Q: The target is a DUF6148 family protein from Arcobacteraceae, and the binder is a nanobody.

Target: MAAWTLAEAKDFLKIWLDCEKSIAQNQAYEINGKSFTKANAAHIRKQVDFWKTEVERLEESQRTGKPSRRGPVMKRVRFLND

Starting nanobody: QVQLQESGGGLVQPGGSLRLSCAASGSILFIINMGWYRQAPGKQREQVATIFSIGTIRYADSVKGRFTISRDNAKNTVYLQMNSLKPEDTAVYYCNADFLTDDEPGGESWGQGTQVTVSS

The predicted pose of the binder on its target:
């Protein structure tokens, strides 16, 4: 099972893009009780880039029916023996 | 790197309750999600509950209405309240986190696992 869906990745991307727009206007932006400001610009950019890549990956996977090699995939449940 | 430390497992009778905790520590910049997976003998590991830092929560169908995941952001800790436990819930429960760091787009960590046994 994938760690997140395409729909979730799109929602996350929108939130981080809105955050980036707000800090570009010198406004603070709250996500789940945590405040982000221009001081966090590099972190916010990393989040935007991550979710853009995830949306692209998941859109490609959905269109081709094949899993992507990048990003979170189905959690592997293999532990080798003790 | 991120370390995850689980606690709260044990032996309980059917219908009983347990609460699992998982604390994240180490050099973390931002956690994307934290959650719980479980593995019963002879079965593949399955997702149980995941909470995203944005607030989205996901549960496996088999635990909806019985298990509740919650998060204390100040402590980087998640909790799994397990009520109305059934023998089918017997498994090793693993904490898992996906996260971002300054150096790379993301990483993943697993806890060592805590045994939950539901038996009369």
């Amino acid at each position: 099972m994938a760690a997140w869906t395409l729909a979730e990745a799109k929602d996350f991307l929108k939130i981080w893009l809105d955050c980036e727009k707000s800090i570009a206007q010198n406004q603070a932006y709250e996500i789940n009780g945590k405040s982000f400001t221009k001081a966090n610009a590099a972190h916010i950019r990393k989040q935007v880039d991550f979710w853009k890549t995830e949306v692209e990956r998941l859109e490609e996977s959905q269109r081709t029916g094949k899993p992507s090699r990048r990003g979170p995939v189905m959690k592997r449940v293999r532990f080798l023996n003790d | 790197q991120v370390q995850l430390q689980e606690s709260g497992g044990g032996l309980v009778q059917p219908g009983g309750s347990l609460r699992l905790s998982c604390a994240a520590s180490g050099s973390i910049l931002f956690i994307i999600n934290m959650g719980w997976y479980r593995q019963a003998p002879g079965k593949q590991r399955e997702q149980v509950a995941t909470i995203f830092s944005i607030g989205t929560i996901r549960y496996a169908d088999s635990v909806k209405g019985r298990f509740t995941i919650s998060r204390d952001n100040a402590k980087n800790t998640v909790y799994l309240q397990m009520n109305s436990l059934k023998p089918e819930d017997t498994a090793v429960y693993y904490c898992n986190a996906d996260f971002l760091t300054d150096d790379e787009p993301g990483g993943e960590s697993w806890g060592q696992g805590t045994q939950v046994t539901v038996s009369s």

How does the starting design sit?

A: All structures and binding outcomes here are computed, not measured. Numbering runs sequentially along each chain, without an antibody scheme.

In CDR1, Leu29, Phe30 and Ile32 lie against a largely aromatic target surface that includes Trp16, His43, Phe50 and Trp51. In CDR2, Phe52 and Ile54 cover target Phe12, while Arg58 pairs with target Glu8. Leu100 of CDR3 rests on target Gln47 and Phe50, and the binder's Tyr37, Asn96, Asp98, Glu108 and Trp110 surround target Lys75.

Q: Binder Gly55 grazes target Asn32, while Asp98 lies against target Trp4 and forms a salt bridge with Lys75. Would G55S+D98L make the binder better?

A: Probably not; it looks worse, and no reliable binding arrangement emerges. Losing the charge pair may hurt, but the two mutations cannot be judged separately.

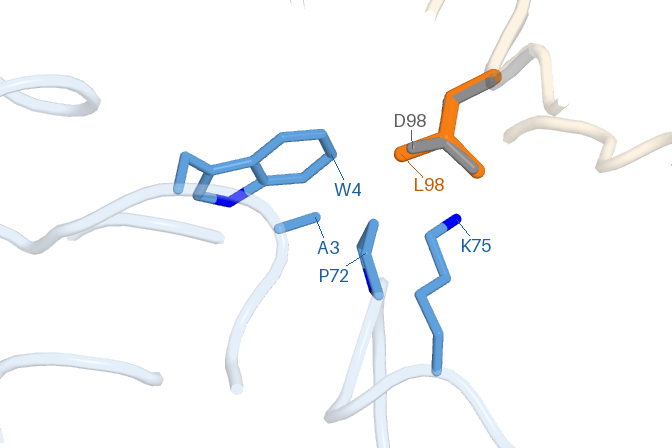
D98L is overlaid on the earlier pose, with the old side chain gray, the new one orange, and target Trp4, Pro72 and Lys75 blue. Throughout, dashed lines are the polar contacts of just the one model drawn; a bond that most other predictions lack is treated as absent in the text.

Q: Binder Leu29 rests on target His43. Arg58 pairs with target Glu8 and hydrogen-bonds to the backbone of Ala2 and Ala3. True or false: L29R+R58I would boost predicted affinity.

A: False; predicted affinity goes down, and the binder's placement is uncertain. Isoleucine cannot make arginine's polar contacts, a plausible cost, though L29R may contribute.

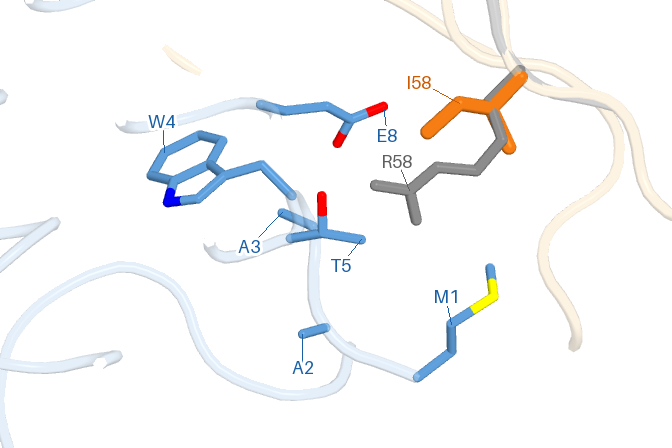
R58I is overlaid on the earlier pose near target Ala2, Ala3 and Glu8.

Q: Binder Phe30 touches target Trp16, Phe36, His43 and Gln47. What happens to binding in the F30Y variant?

A: It likely goes up, making this the best design so far. Tyr30 lies against target His43 and Lys46. Binder Ile54 gains target Trp16 and Leu100 gains Lys46, while Leu29 leaves His43 and Asp98 leaves Trp4. The added hydroxyl may favor a more polar spot for the ring.

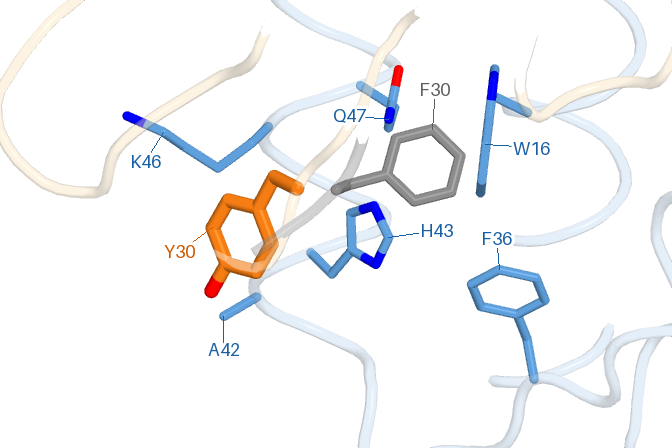
F30Y is shown with target Trp16, Phe36, His43, Lys46 and Gln47.

Q: Binder Phe52 sits against target Trp4 and Phe12, and Asn96 touches and hydrogen-bonds to target Lys75. Would adding F52W+N96Y improve the design?

A: Probably not; it looks worse, with no dependable model of the complex. Both replacements are bulkier, so either could crowd the interface.

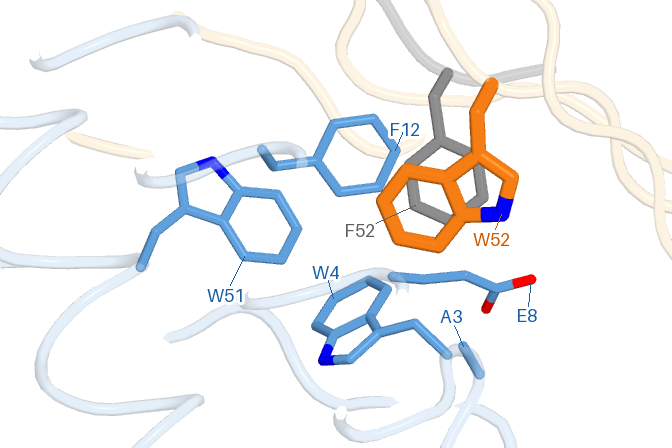
F52W is shown with target Trp4, Phe12 and Trp51.

Q: Binder Asp98 still forms its salt bridge with target Lys75. True or false: D98Q would raise predicted affinity.

A: False; affinity is expected to fall, and the binder finds no convincing position. Glutamine is neutral, which suggests that the charge pair helps in this particular design.

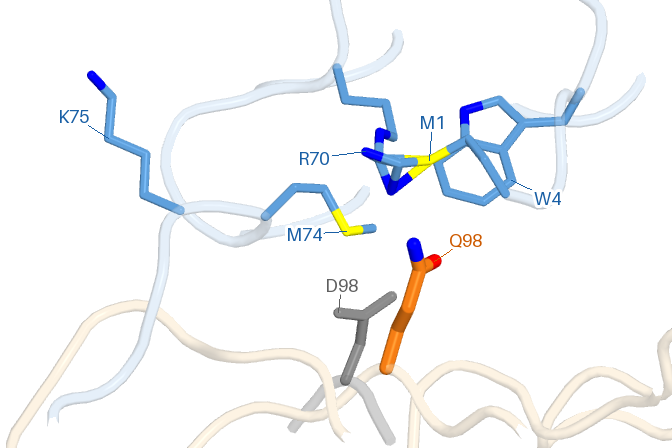
D98Q is shown with target Trp4, Met74 and Lys75.

Q: Binder Tyr30 leans on target His43 and Lys46. What happens to binding with Y30E?

A: It likely goes down, and the new contacts are uncertain. Although glutamate could in principle pair with lysine, this spot may need more nonpolar surface than it offers.

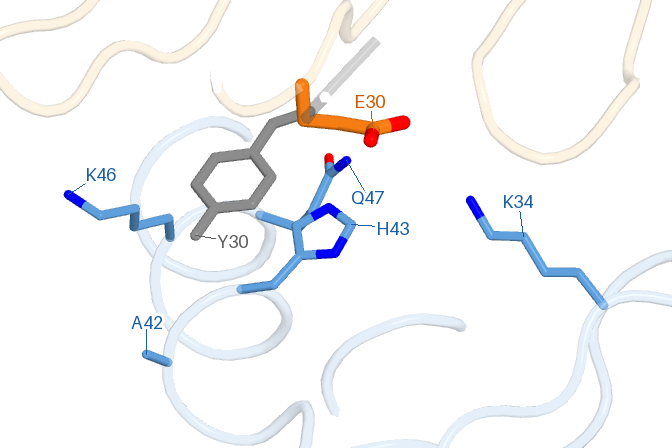
Y30E is shown with target His43, Lys46 and Gln47.

Q: Binder Arg58 holds target Glu8 and the Ala3 backbone, while Glu104 brushes target Lys46. Would R58D+E104G make the binder better?

A: Probably not; it looks far worse, with no trustworthy fit. Aspartate would put a negative charge near target Glu8, plausibly turning attraction into repulsion. E104G may add to the damage.

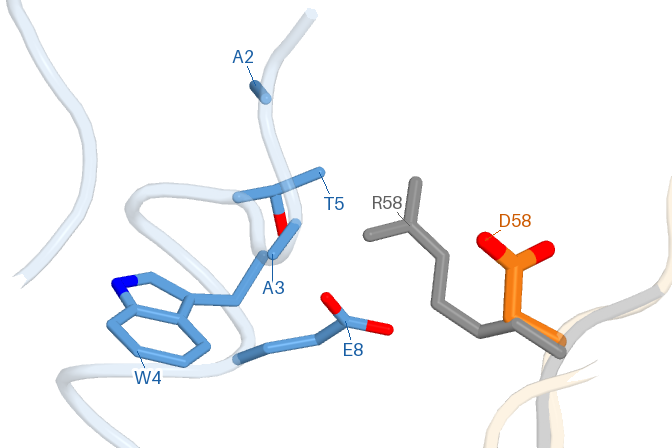
R58D is overlaid on the earlier pose near target Ala3 and Glu8.

Q: Binder Tyr30 still meets target His43 and Lys46, and Asp103 just reaches that lysine. True or false: Y30M+D103G would boost predicted affinity.

A: False; it stays about level in the prediction, so neither mutation is kept. Met30 only skims those two target residues, and Gly103 has no lasting contact. Binder Asp102 gains a salt bridge with target Lys46 as Thr101 loses its backbone hydrogen bond there, so gains and losses may cancel.

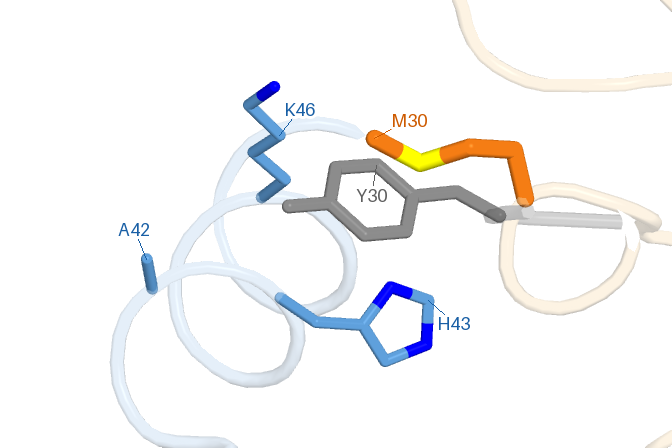
Y30M is shown with target Ala42, His43 and Lys46.

Q: Binder Asp98 pairs with target Lys75, and Pro105 grazes target Phe50. What happens to binding with D98Q+P105D?

A: It likely goes up, and both mutations join F30Y in the best design so far. The binder shifts, setting Gln98 against target Trp4 and Pro72, with Asp105 just touching Val73. Binder Leu29 regains target His43, and Tyr30 trades Lys46 for Trp16 and Gln47, while Tyr37 leaves Lys75 and Ile54 leaves Trp16.

Since D98Q alone looks worse, P105D makes the difference when glutamine is present. Removing the rigid proline may let CDR3 settle in a way that suits Gln98.

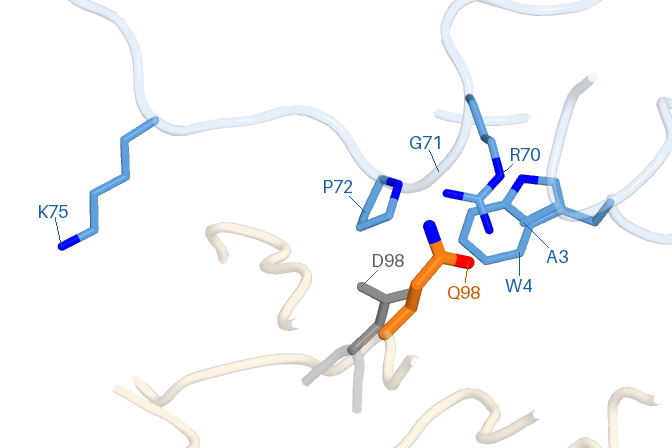
D98Q is shown with target Trp4, Pro72 and Lys75.

Q: Binder Arg58 retains target Glu8 and Ala3, while Gly106 lightly touches target Phe50, Pro72, Val73 and Met74. Would R58K+G106I help?

A: Probably not; it looks worse, and the placement is unresolved. Lysine keeps the charge, whereas isoleucine adds bulk where glycine has several close neighbors. Crowding is plausible, but the pair does not isolate it.

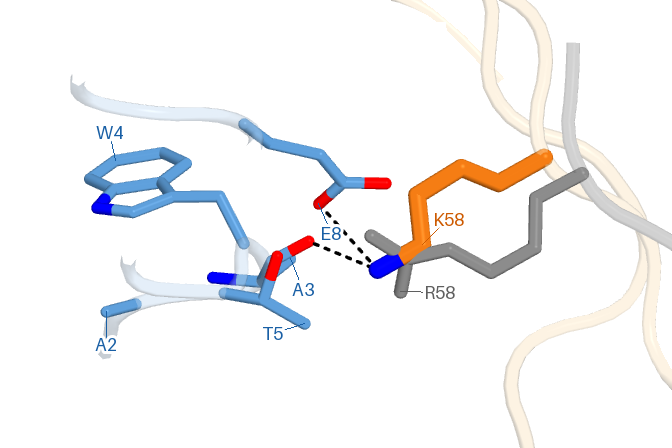
R58K is shown with target Ala3, Trp4 and Glu8.

Q: Binder Ile54 nestles against the target's Phe12, Ile15 and Ile31. True or false: I54L would strengthen predicted binding.

A: False; predicted affinity drops sharply, leaving no credible arrangement. Leucine is equally large and similarly hydrophobic but branches farther from the backbone, so this patch seems sensitive to shape.

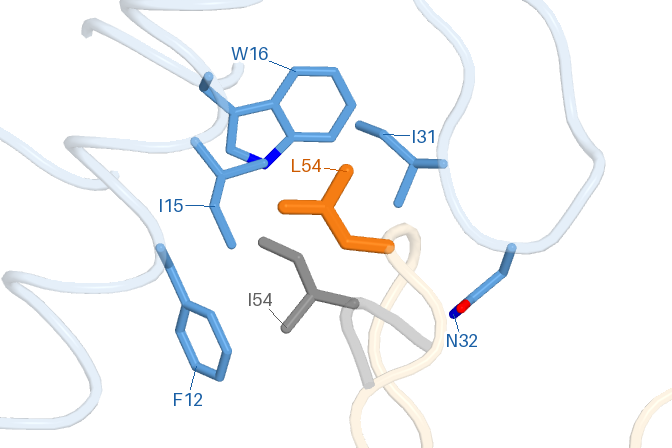
I54L is shown with target Phe12, Ile15, Trp16 and Ile31.

Q: Binder Asp105 brushes target Val73, and Gly107 brushes target Pro72. What happens to binding with D105P+G107D?

A: It likely goes down. The binder moves, leaving Pro105 without a stable contact and Asp107 grazing target Arg76. Binder Thr56 gains target Phe12, but Leu29 loses His43 and Tyr30 loses Trp16 and Gln47. Restoring proline and replacing glycine could each restrict the loop.

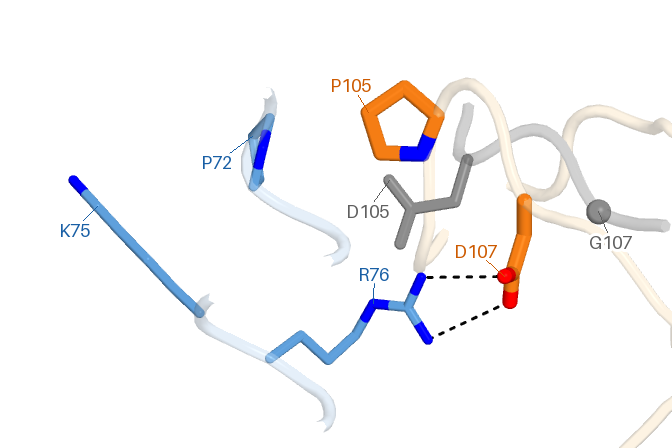
D105P+G107D is shown with target Pro72, Lys75 and Arg76.

Q: Binder Ile54 contacts target Phe12, Ile15 and Ile31, and Arg58 holds target Glu8 and Ala3. Would I54V+R58K make the binder better?

A: Probably, yes, by a large margin, and this becomes the best design so far. Val54 keeps those contacts and adds target Trp16, while Lys58 preserves the salt bridge and backbone hydrogen bond. The backbone of binder Ile31 now hydrogen-bonds to target Gln47, and binder Tyr37 to the target's Met1 backbone. Tyr30 returns to target Lys46 from Trp16 and Gln47, and Leu29 leaves target His43.

Valine branches like isoleucine but is smaller, so it may let CDR2 seat more snugly. Neither mutation can take the credit alone.

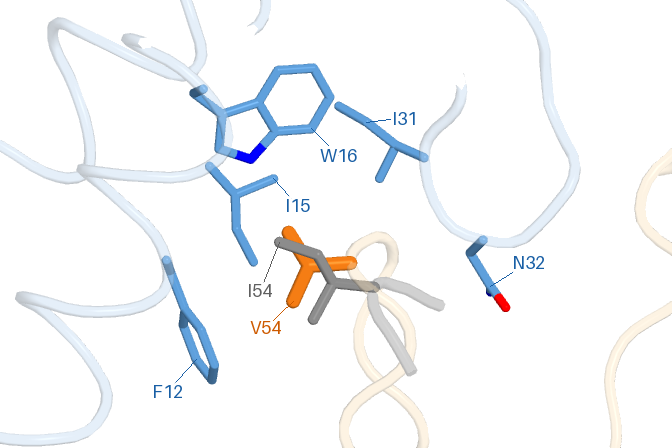
I54V is shown with target Phe12, Ile15, Trp16 and Ile31.

Q: Binder Phe52 rests on target Trp4 and Phe12, while Ser109 has no regular target partner. True or false: F52L+S109L would boost predicted affinity.

A: False; computed affinity falls steeply, with no clear placement. Leucine may be a poor substitute for a flat ring among aromatic neighbors, though S109L could also matter.

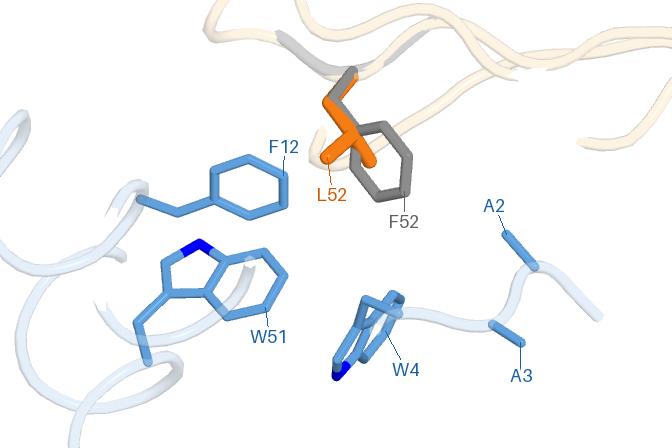
F52L is overlaid on the earlier pose near target Trp4, Phe12 and Trp51.

Q: Binder Val54 fits against target Phe12, Ile15, Trp16 and Ile31. Gln98 now only skims target Met1, Ala2, Trp4 and Met74. What happens to binding with V54L+Q98A?

A: It likely goes far down, and the complex is too uncertain to read. This echoes I54L and suggests again that leucine fits badly, although Q98A may share the blame.

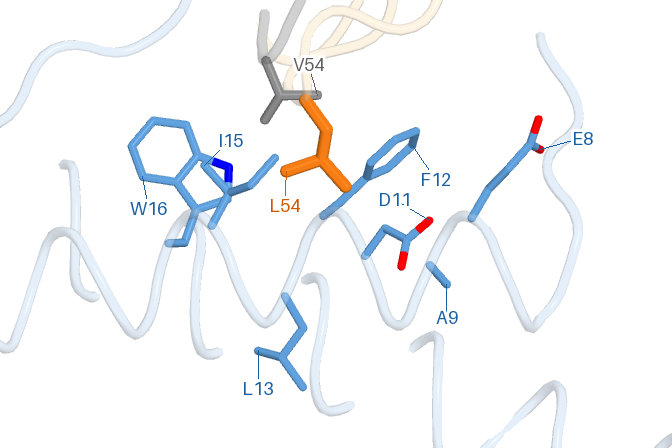
V54L is overlaid on the earlier pose near target Phe12, Ile15 and Trp16.

Q: Binder Tyr30 lies against target His43 and Lys46. Would Y30F improve the design?

A: Probably not; it looks worse. Phe30 keeps both contacts, and the backbone of binder Ser53 gains a hydrogen bond to target Asn32. However, binder Ile31 loses its hydrogen bond to target Gln47, and Tyr37 loses those to the target's Met1 and Ala2 backbone. The hydroxyl may help indirectly through how the binder sits; the local contacts do not explain it.

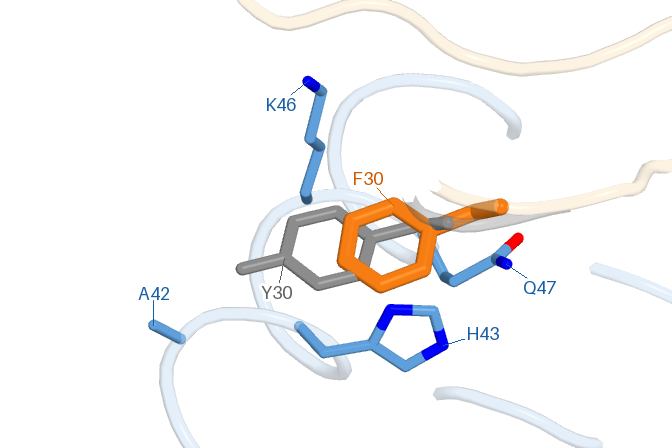
Y30F is shown with target His43, Lys46 and Gln47.

Q: Binder Val54 still meets target Phe12, Ile15, Trp16 and Ile31. True or false: V54K would raise predicted affinity.

A: False; predicted affinity goes far down, and no reliable fit emerges. A long, charged side chain is probably costly to bury in this hydrophobic patch.

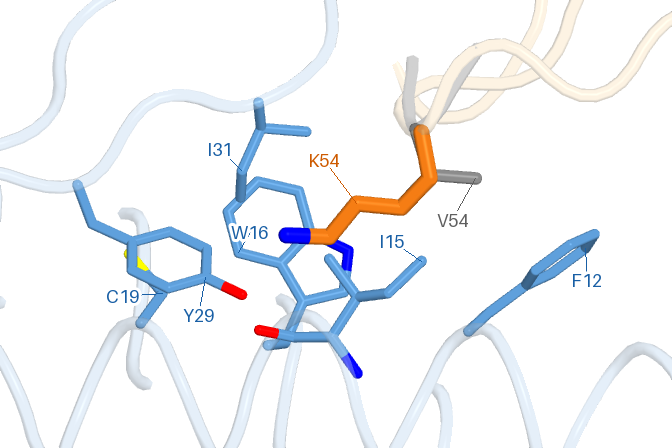
V54K is overlaid on the earlier pose near target Phe12, Ile15, Trp16 and Ile31.

Q: Which design comes out best overall?

A: The one carrying F30Y+I54V+R58K+D98Q+P105D. It is predicted to bind far better than the start, with moderate confidence in the modelled interface.

Its sequence is: QVQLQESGGGLVQPGGSLRLSCAASGSILYIINMGWYRQAPGKQREQVATIFSVGTIKYADSVKGRFTISRDNAKNTVYLQMNSLKPEDTAVYYCNAQFLTDDEDGGESWGQGTQVTVSS

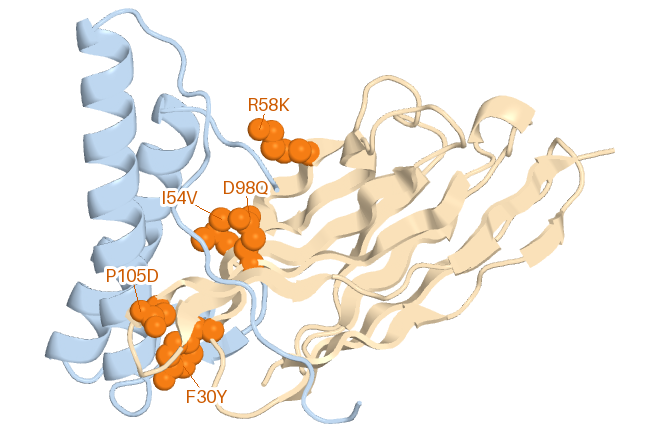
The final complex shows the target in pale blue, the binder in pale orange and the mutated side chains as orange spheres.

Q: What does this target want from a binder?

A: The predictions favor a closely fitted hydrophobic center: aromatic Phe52 against target Trp4 and Phe12, and small, branched Val54 against target Phe12, Ile15, Trp16 and Ile31. The binder's nonpolar Ile32 and Leu100 cover the region around target Phe50, and tyrosine is preferred to phenylalanine at binder position 30, beside target His43 and Lys46.

Around that center, they favor a positive charge at binder position 58 for target Glu8, hydrogen bonds from Tyr37 to the target's N-terminal backbone, and bonds from the binder's backbone to target Lys46 and Gln47. In CDR3, Gln98 is favored together with Asp105, but not by itself.

They disfavor leucine or lysine at binder position 54 and glutamate at 30. Less certainly, because the evidence comes from paired mutations, they argue against replacing Phe52, removing the positive charge at 58, or enlarging Gly106 or Gly107.